The target is an FeS cluster biogenesis domain-containing protein from Candidatus Lambdaproteobacteria, and the sequence used here may be just one domain of it. The binding site spans a helix, several strands and their adjoining loops, with aromatic and aliphatic side chains lying among polar and charged ones.

Target sequence: MFVITQRAAEQFLAALQEMPEEGLALRIFARRAEKGMAYNMGFDKAQAGDLEYQISGINVVVDPETDHNVTDMMIDFGQLDGAEQFIFANPQDQDPETCGSTAGSSSCGSGCTCG

The binder is a 119-residue nanobody, which starts as: QVQLQESGGGLVQAGGSLRLSCAASGTTVALHTTGWYRQAPGKQREWVAGIDMAGSTDYADFVKGRFTISRDNAKNTVFLQMNSLKPEDTAVYYCNRYIPRSRRGTGPWGKGTQVTVSS

Co-folded model of the target and the binder:
């Protein structure tokens, strides 16, 4: 089971309203990497073979491998490295939040020892 | 009213560098997949690089290793750092939000920013 906080869900719904195409879902992709988990996230239409969920009012699609990788994950939206952005808290990622998250490409700021 | 404004283009010698900016207003750039595209005279507009809602980046083969896309959420801006520029990189560069599967931009195209690479 996987959770989207109310703050994150509100942001996804607002972003969906900006899209010209209807019927879009939130696609999440998660793959085990050398250290921890690598994520992709974006809007897309559901495809055959997707696992479909409705979480906090958001239609979410994942492939079966991602479904295992995001079990017990939480997506939040809030302050990280001086800016509001999405936060992935995943027990399977094994990184404590000591470097300000999963060391994503958005993080090289004051929240982590990057400077 | 959603607006994406390109800037930072110019004339540069081959081997040089430029940094393009895509400043967003009326929208939050971190909530979308944003990409850079380019169009040379007489050619179709082509996808160059993208950054998604999770911050993951992707690149077209013809720019891999030379261009770097990034996002500054505090400035609500997406950047394209272009290094080792070649005359073939001469084009008008555009940013747009897109759906990753098709890589086609979903919003109206802006005026773009001209990049000219001389030998």
């Amino acid at each position: 089971m996987f959770v989207i906080t109310q703050r994150a869900a509100e942001q996804f719904l607002a972003a969906l309203q900006e899209m010209p195409e209807e019927g879009l879902a939130l696609r999440i992709f998660a793959r085990r990497a050398e250290k921890g988990m690598a994520y992709n996230m974006g809007f897309d239409k559901a495809q055959a073979g997707d696992l479909e969920y409705q979480i906090s009012g958001i239609n979410v699609v994942v492939d079966p491998e991602t479904d295992h990788n995001v079990t017990d994950m939480m997506i939040d939206f809030g302050q990280l490295d001086g800016a509001e952005q999405f936060i992935f808290a995943n027990p399977q990622d094994q990184d404590p939040e000591t470097c300000g998250s999963t060391a994503g490409s958005s993080s090289c700021g004051s929240g982590c020892t990057c400077g | 009213q959603v607006q994406l404004q390109e800037s930072g283009g110019g004339l540069v010698q081959a081997g040089g560098s430029l940094r393009l900016s895509c400043a967003a207003s009326g929208t939050t750039v971190a909530l979308h997949t944003t990409g850079w595209y380019r169009q040379a005279p007489g050619k179709q507009r082509e996808w160059v690089a993208g950054i998604d809602m999770a911050g993951s980046t992707d690149y077209a083969d013809f720019v891999k290793g030379r261009f770097t896309i990034s996002r500054d959420n505090a400035k609500n801006t997406v950047f394209l750092q272009m290094n080792s520029l070649k005359p073939e990189d001469t084009a008008v560069y555009y940013c747009n939000r897109y759906i990753p599967r098709s890589r086609r931009g979903t919003g109206p195209w802006g005026k773009g920013t001209q990049v000219t690479v001389s030998s």

Residues are numbered sequentially along each chain, not by an antibody scheme. Nothing here is measured: the structures are predicted, and each outcome comes from comparing how a model rates the interfaces. Each mutant makes one substitution in the best design so far, called the parent.

## Mutant 1: R101Y

In the binder's CDR3, R101 forms a salt bridge with target D44 and a hydrogen bond with Q47, while lying near the like charge of target R27. Replacing it with tyrosine leaves predicted affinity about the same, so the parent stays. Y101 packs against target K45 and Q47 and makes a backbone hydrogen bond to D44. Losing the salt bridge may be offset by these contacts and by relief of the repulsion.

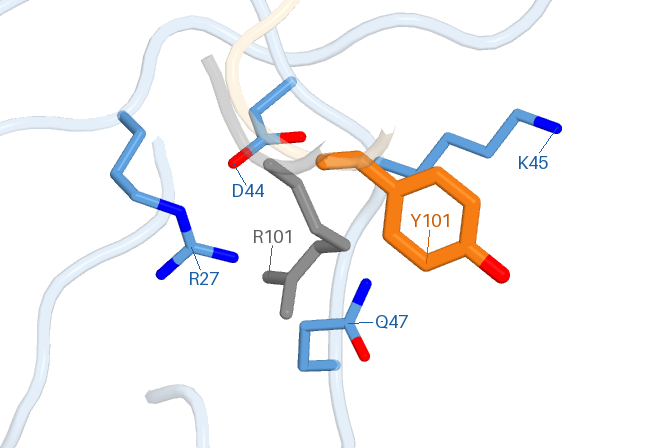
R101Y beside target R27, D44, K45 and Q47, with the old side chain gray, the new one orange and target residues blue. The close-ups each come from a single predicted structure, whose polar contacts are dashed; the text counts only contacts that most of the models share.

## Mutant 2: T106V

T106, further along CDR3, rests against target P20. Valine here gives a predicted gain, and the mutant becomes the parent. V106 touches both M19 and P20 of the target, and swapping a hydroxyl for a methyl probably suits that nonpolar patch.

Nearby binder residues adjust too. R104 gains a salt bridge with target E21, R97 trades its salt bridge with target E18 for a hydrogen bond to that residue's backbone, and I99 exchanges contact with target M19 for D44.

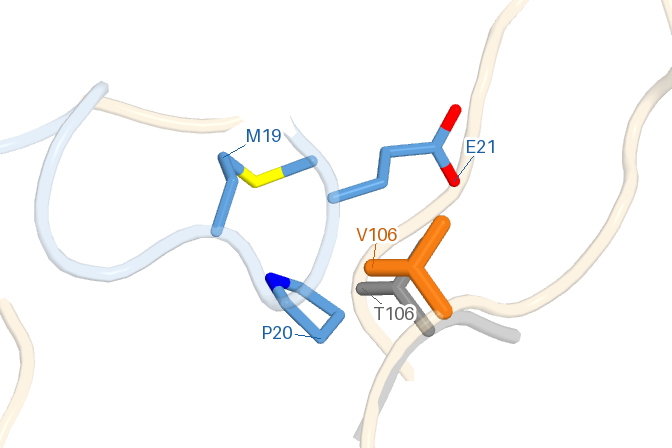
T106V with target M19, P20 and E21.

## Mutant 3: L31E

The CDR1 residue L31 lies against target Q11, F77 and F86. With glutamate in its place, the nanobody is far less likely to bind, by the model, and the parent is kept. The model cannot place this mutant with confidence, so there are no new contacts to read. A plausible cause is the cost of taking a carboxylate out of water and setting it against phenylalanine rings.

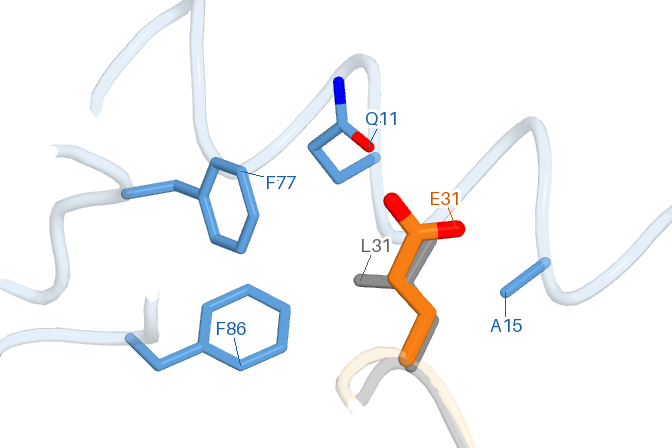
L31E laid onto the parent's pose, with target Q11, A15, F77 and F86.

## Mutant 4: T28R

T28 in CDR1 only grazes target E18. Predicted affinity increases when it becomes arginine, and T28R is carried forward alongside T106V. R28 lies against target F77 and forms a salt bridge with E84, while binder A30 picks up contact with target Q85. The likely benefit is a side chain long enough to bring a positive charge to an acidic partner.

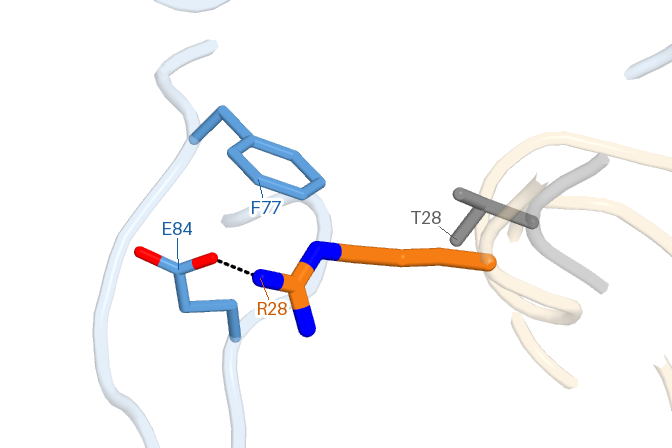
T28R with target F77 and E84.

## Mutant 5: S56Q

In CDR2, S56 hydrogen-bonds to the backbone of target Y39. Glutamine brings no appreciable predicted change and is not adopted. Q56 gives up that bond and leans on target N40 instead, apparently an even trade.

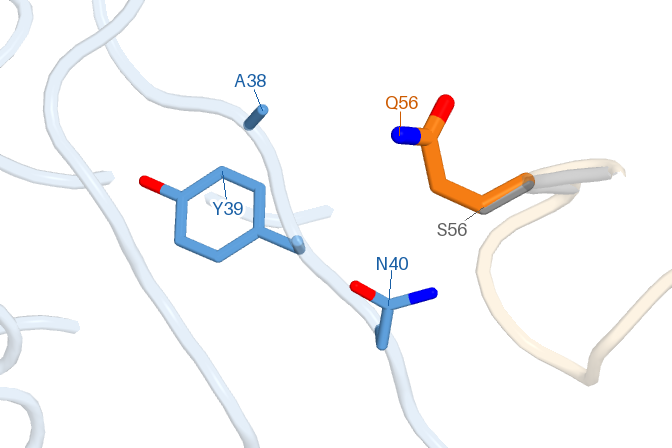
S56Q with target A38, Y39 and N40.

## Mutant 6: D52F

Also in CDR2, D52 sits against target N40 and M41, hydrogen-bonding to N40 and to the backbone of M41. Phenylalanine causes a large predicted loss, so aspartate stays. F52 touches the same residues but cannot supply those bonds. Binder A54 also loses contact with target N40, and new contacts from binder P100 and R101 to target D44 do not compensate. The ring probably covers polar groups without satisfying them.

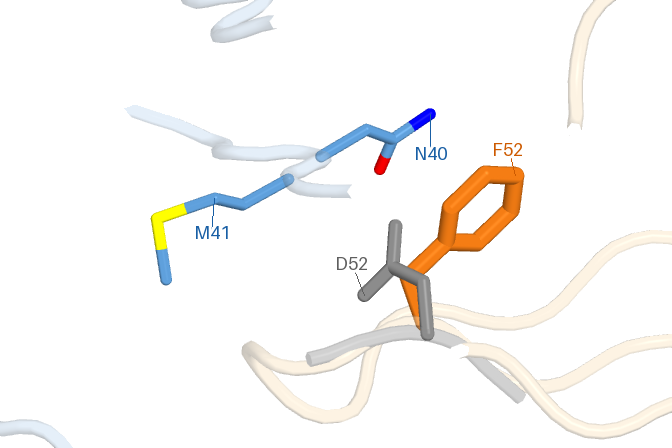
D52F with target N40 and M41.

## Mutant 7: P100F

P100 in CDR3 makes only glancing contact with target G42 and F43. The phenylalanine mutant is more likely to bind, by the model, and becomes the new parent. F100 spreads over target R27, F29, N40, M41 and G42, and its backbone hydrogen-bonds to that of F43. Binder H32 also gains contact with target M19.

Either of two things could explain the gain. The ring covers more surface, and removing proline gives the loop a backbone NH and more freedom to pair with the target strand.

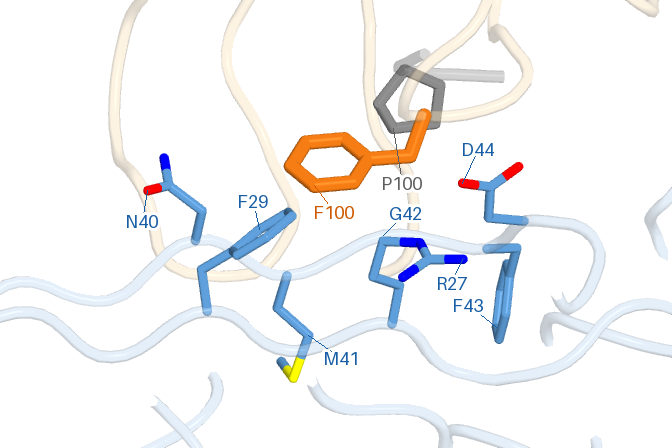
P100F with target R27, F29, N40, M41, G42, F43 and D44.

## Mutant 8: L31F

Binder L31, still against target Q11, F77 and F86, now becomes phenylalanine. Predicted affinity decreases, and the parent keeps its leucine. F31 touches the same residues, and the only contact lost is between binder H32 and target M19, so the contacts explain little. Perhaps the larger, rigid ring fits the space less well than a branched aliphatic chain.

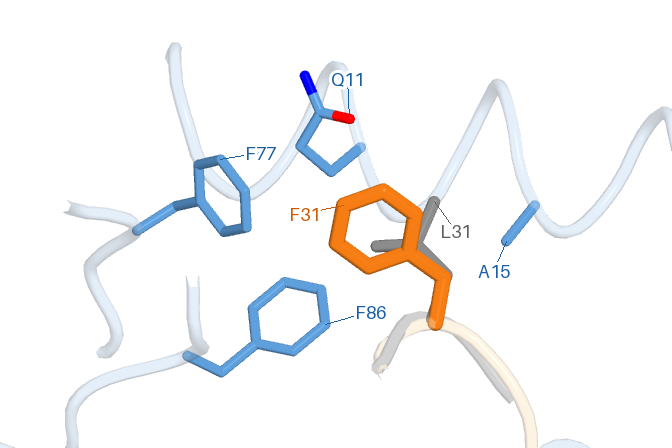
L31F with target Q11, A15, F77 and F86.

## Mutant 9: L31E

Glutamate again replaces the binder leucine that meets target Q11, F77 and F86, this time in a parent carrying R28 and F100. The predicted loss is again large, and the substitution is dropped. As before, no reliable pose emerges. The gains made elsewhere seem unable to offset a charge on this aromatic patch.

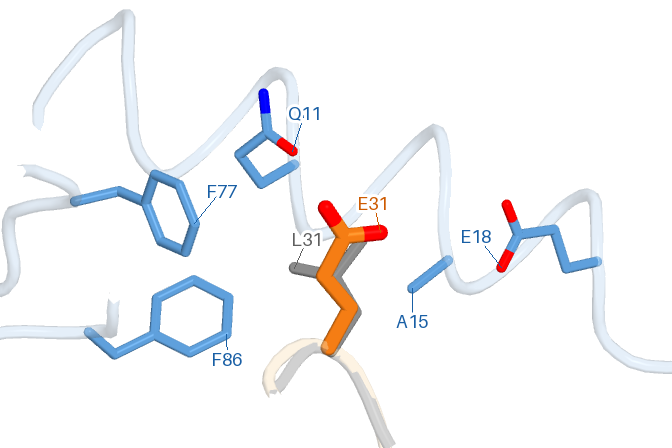
L31E superimposed on the parent's pose, with target Q11, A15, E18, F77 and F86.

## Mutant 10: G26N

G26, at the start of CDR1, just brushes target E18. With asparagine, predicted affinity holds steady and the parent stands. N26 is no more engaged than glycine, which suggests that the position lies at the margin of the site. Binder H32 loses contact with target M19 at no evident cost.

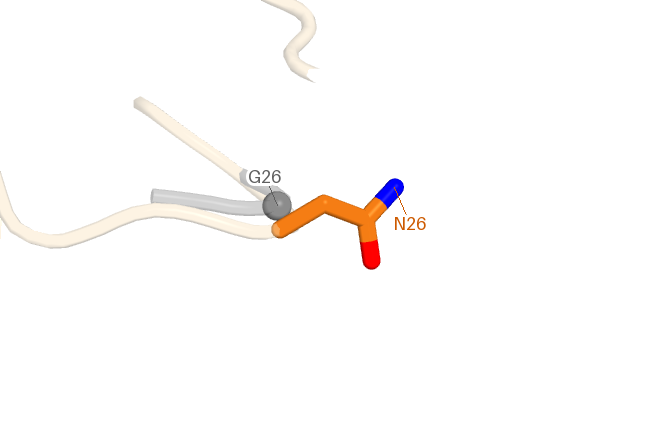
G26N, with no target residue close enough to be drawn.

## Mutant 11: G26R

The same binder glycine, on the fringe of target E18, is changed to arginine. The mutant is about as likely to bind as the parent, by the model, and is set aside. R26 forms no salt bridge with E18, and binder H32 again slips off target M19. An opposite charge nearby seems to add little unless the side chains actually meet.

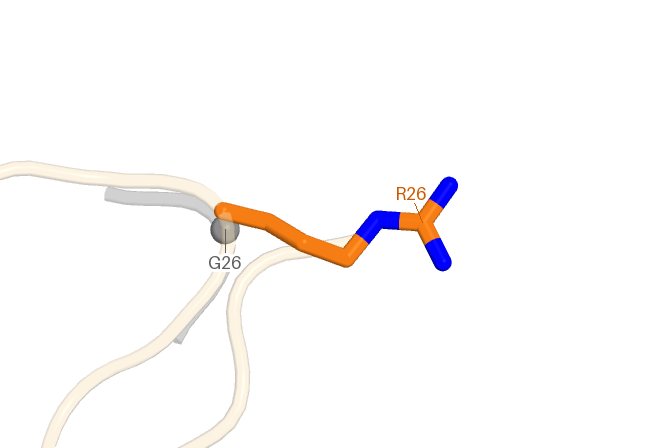
G26R, with no target residue near enough to show.

## Mutant 12: A30L

A30 in CDR1 lightly touches target E84 and F86. Leucine produces neither a predicted gain nor a loss, so alanine remains. L30 reaches target F77 and F86, but binder L31 loses contact with target Q11 and F77, and binder H32 with target M19. The adjacent leucines may be competing for one patch, moving the packing around without adding to it.

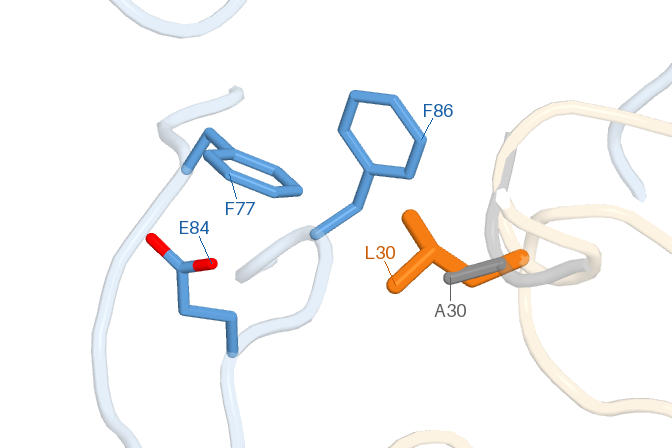
A30L with target F77, E84 and F86.

## Mutant 13: F100G

Binder F100 covers target R27, F29 and N40 through G42, and pairs with the backbone of F43. Glycine removes its side chain altogether. Predicted affinity is essentially unchanged, and F100 stays in the parent.

G100 loses the ring's packing but keeps the backbone hydrogen bond. Binder I99 shifts from target D44 to F43, while binder H32 and R101 lose contact with target M19 and R27, respectively. This suggests that the earlier gain owes more to removing proline and pairing the backbones than to the ring, despite all it touches.

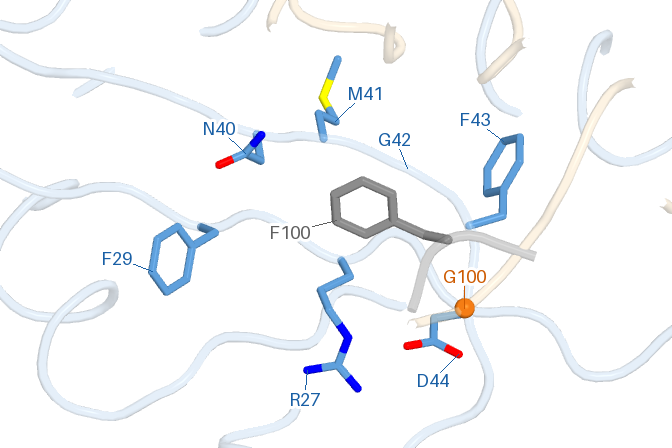
F100G with target R27, F29, N40, M41, G42, F43 and D44.

## Mutant 14: T33S

T33 in CDR1 skims target M41 and G42. Trimming it to serine makes no real difference to predicted affinity, and the parent is retained. S33 touches the same residues just as lightly, though binder R101 stops packing against target D44. The threonine methyl appears to contribute little.

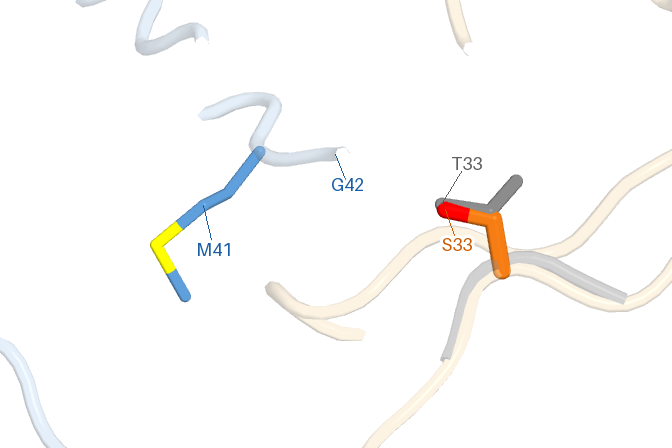
T33S with target M41 and G42.

## Mutant 15: T33V

Valine next replaces binder T33, keeping its branched shape beside target M41 and G42 but removing the hydroxyl. By the model, binding is no more or less likely, so threonine stays. V33 remains marginal, and binder H32 loses contact with target M19. Taken with the serine mutant, this implies that neither the hydroxyl nor the methyl is essential.

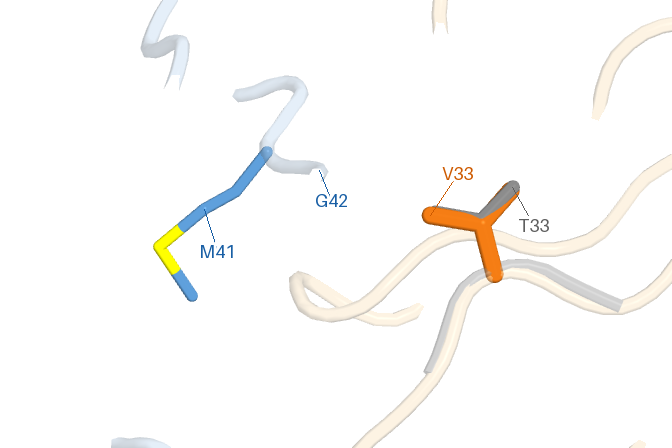
T33V with target M41 and G42.

## Mutant 16: R28K

In the current parent, binder R28 hydrogen-bonds to target Q11 as well as forming its salt bridge with E84. Lysine leaves predicted affinity level and is not carried forward. K28 keeps the salt bridge but loses the bond to Q11, and the contact between binder H32 and target M19 lapses. The feature that matters is probably the one both residues share, a positive charge that reaches E84.

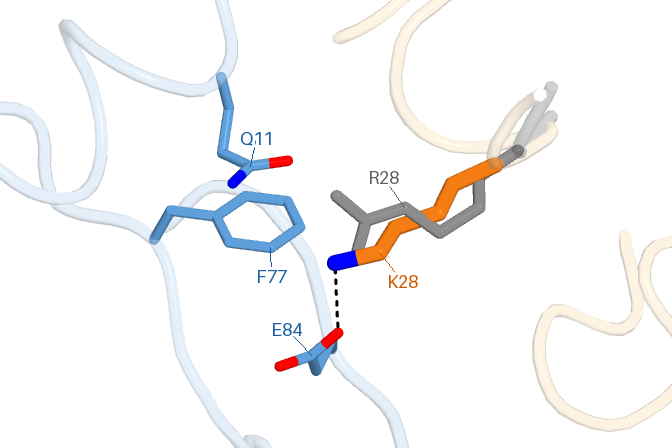
R28K with target Q11, F77 and E84.

## Mutant 17: D52N

Binder D52, with its hydrogen bonds to target N40 and the M41 backbone, becomes asparagine, which is similar in shape but neutral. The result is a predicted loss, and the parent is unchanged. N52 still bonds to and touches N40, but loses both the bond and the packing with M41. An amide has one accepting oxygen where a carboxylate has two, so it may be unable to serve both partners.

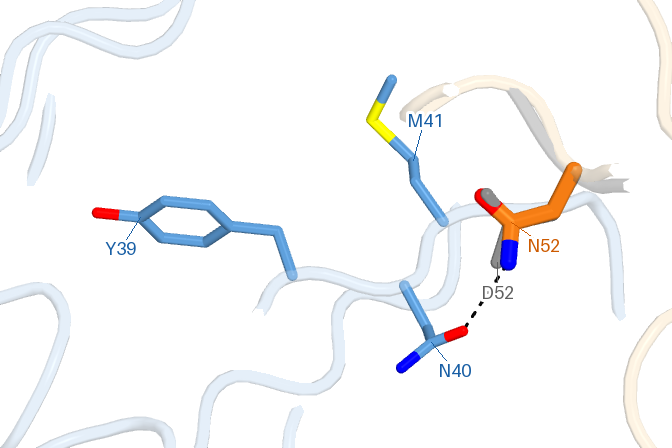
D52N with target Y39, N40 and M41.

## Mutant 18: R104Y

R104 in CDR3 forms a salt bridge with target E21. Tyrosine has no clear effect on predicted affinity, and arginine is kept. Y104 makes no consistent contact with the target, so the salt bridge seems dispensable, as is common when an ion pair is exposed to water.

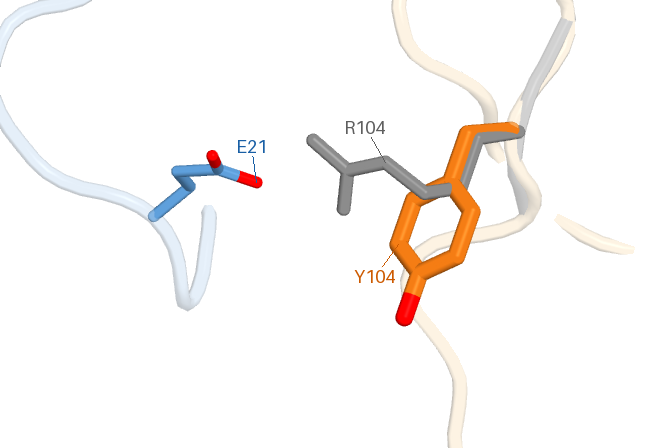
R104Y with target E21.

## Mutant 19: D52L

Leucine, branched like aspartate but nonpolar, replaces binder D52 where it bonds to target N40 and M41. Predicted affinity decreases sharply, and the parent stays. L52 merely rests against N40, and binder A54 loses contact with that residue. Binder S56 gains a hydrogen bond to target N40 and binder L31 reaches target A15, but these do not make up the difference.

The substitutions at position 52 point to one explanation: the predicted loss is plain when only the bond to M41 goes, and large when the bond to N40 goes with it.

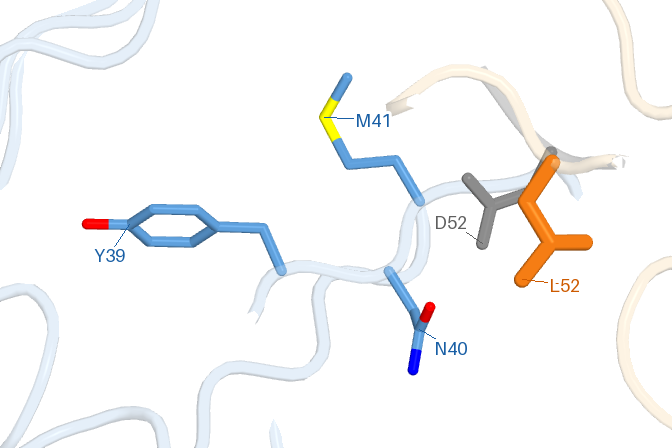
D52L with target Y39, N40 and M41.

## What the target wants

The best design overall carries T28R, P100F and T106V. It shows a large predicted gain over the starting nanobody, and the model is confident in its interface.

Final sequence: QVQLQESGGGLVQAGGSLRLSCAASGTRVALHTTGWYRQAPGKQREWVAGIDMAGSTDYADFVKGRFTISRDNAKNTVFLQMNSLKPEDTAVYYCNRYIFRSRRGVGPWGKGTQVTVSS

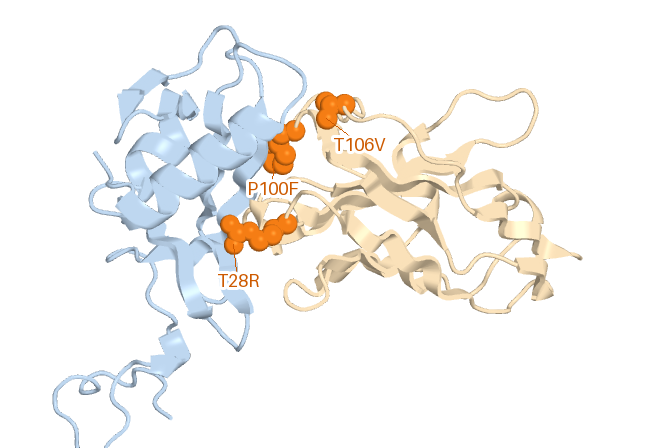
The whole final complex, with the target pale blue, the binder pale orange and the side chains that differ from the start as orange spheres.

The predictions are most demanding at binder positions 31 and 52. They favor leucine at 31, against target F77 and F86, and aspartate at 52, bonded to target N40 and the M41 backbone. Next door, binder M53 lies among target F12, L26, M41, F43 and F86 and pairs with the M41 backbone, while binder T27 and H32 hydrogen-bond to target E18. These three are never substituted, so their importance is inferred from the structure alone.

Around that core, the predictions favor a long, positive side chain at binder position 28, either arginine or lysine, to reach target E84. At 106 they prefer nonpolar valine to threonine against target M19 and P20. At 100 they favor a backbone that can pair with target F43, which phenylalanine and glycine both provide. Binder positions 26, 30, 33, 56, 101 and 104 tolerate the substitutions tried without benefiting from them.

By the model, the things to avoid are a negative charge or an aromatic ring at 31, proline at 100, and loss of the carboxylate at 52, especially to a hydrophobic side chain.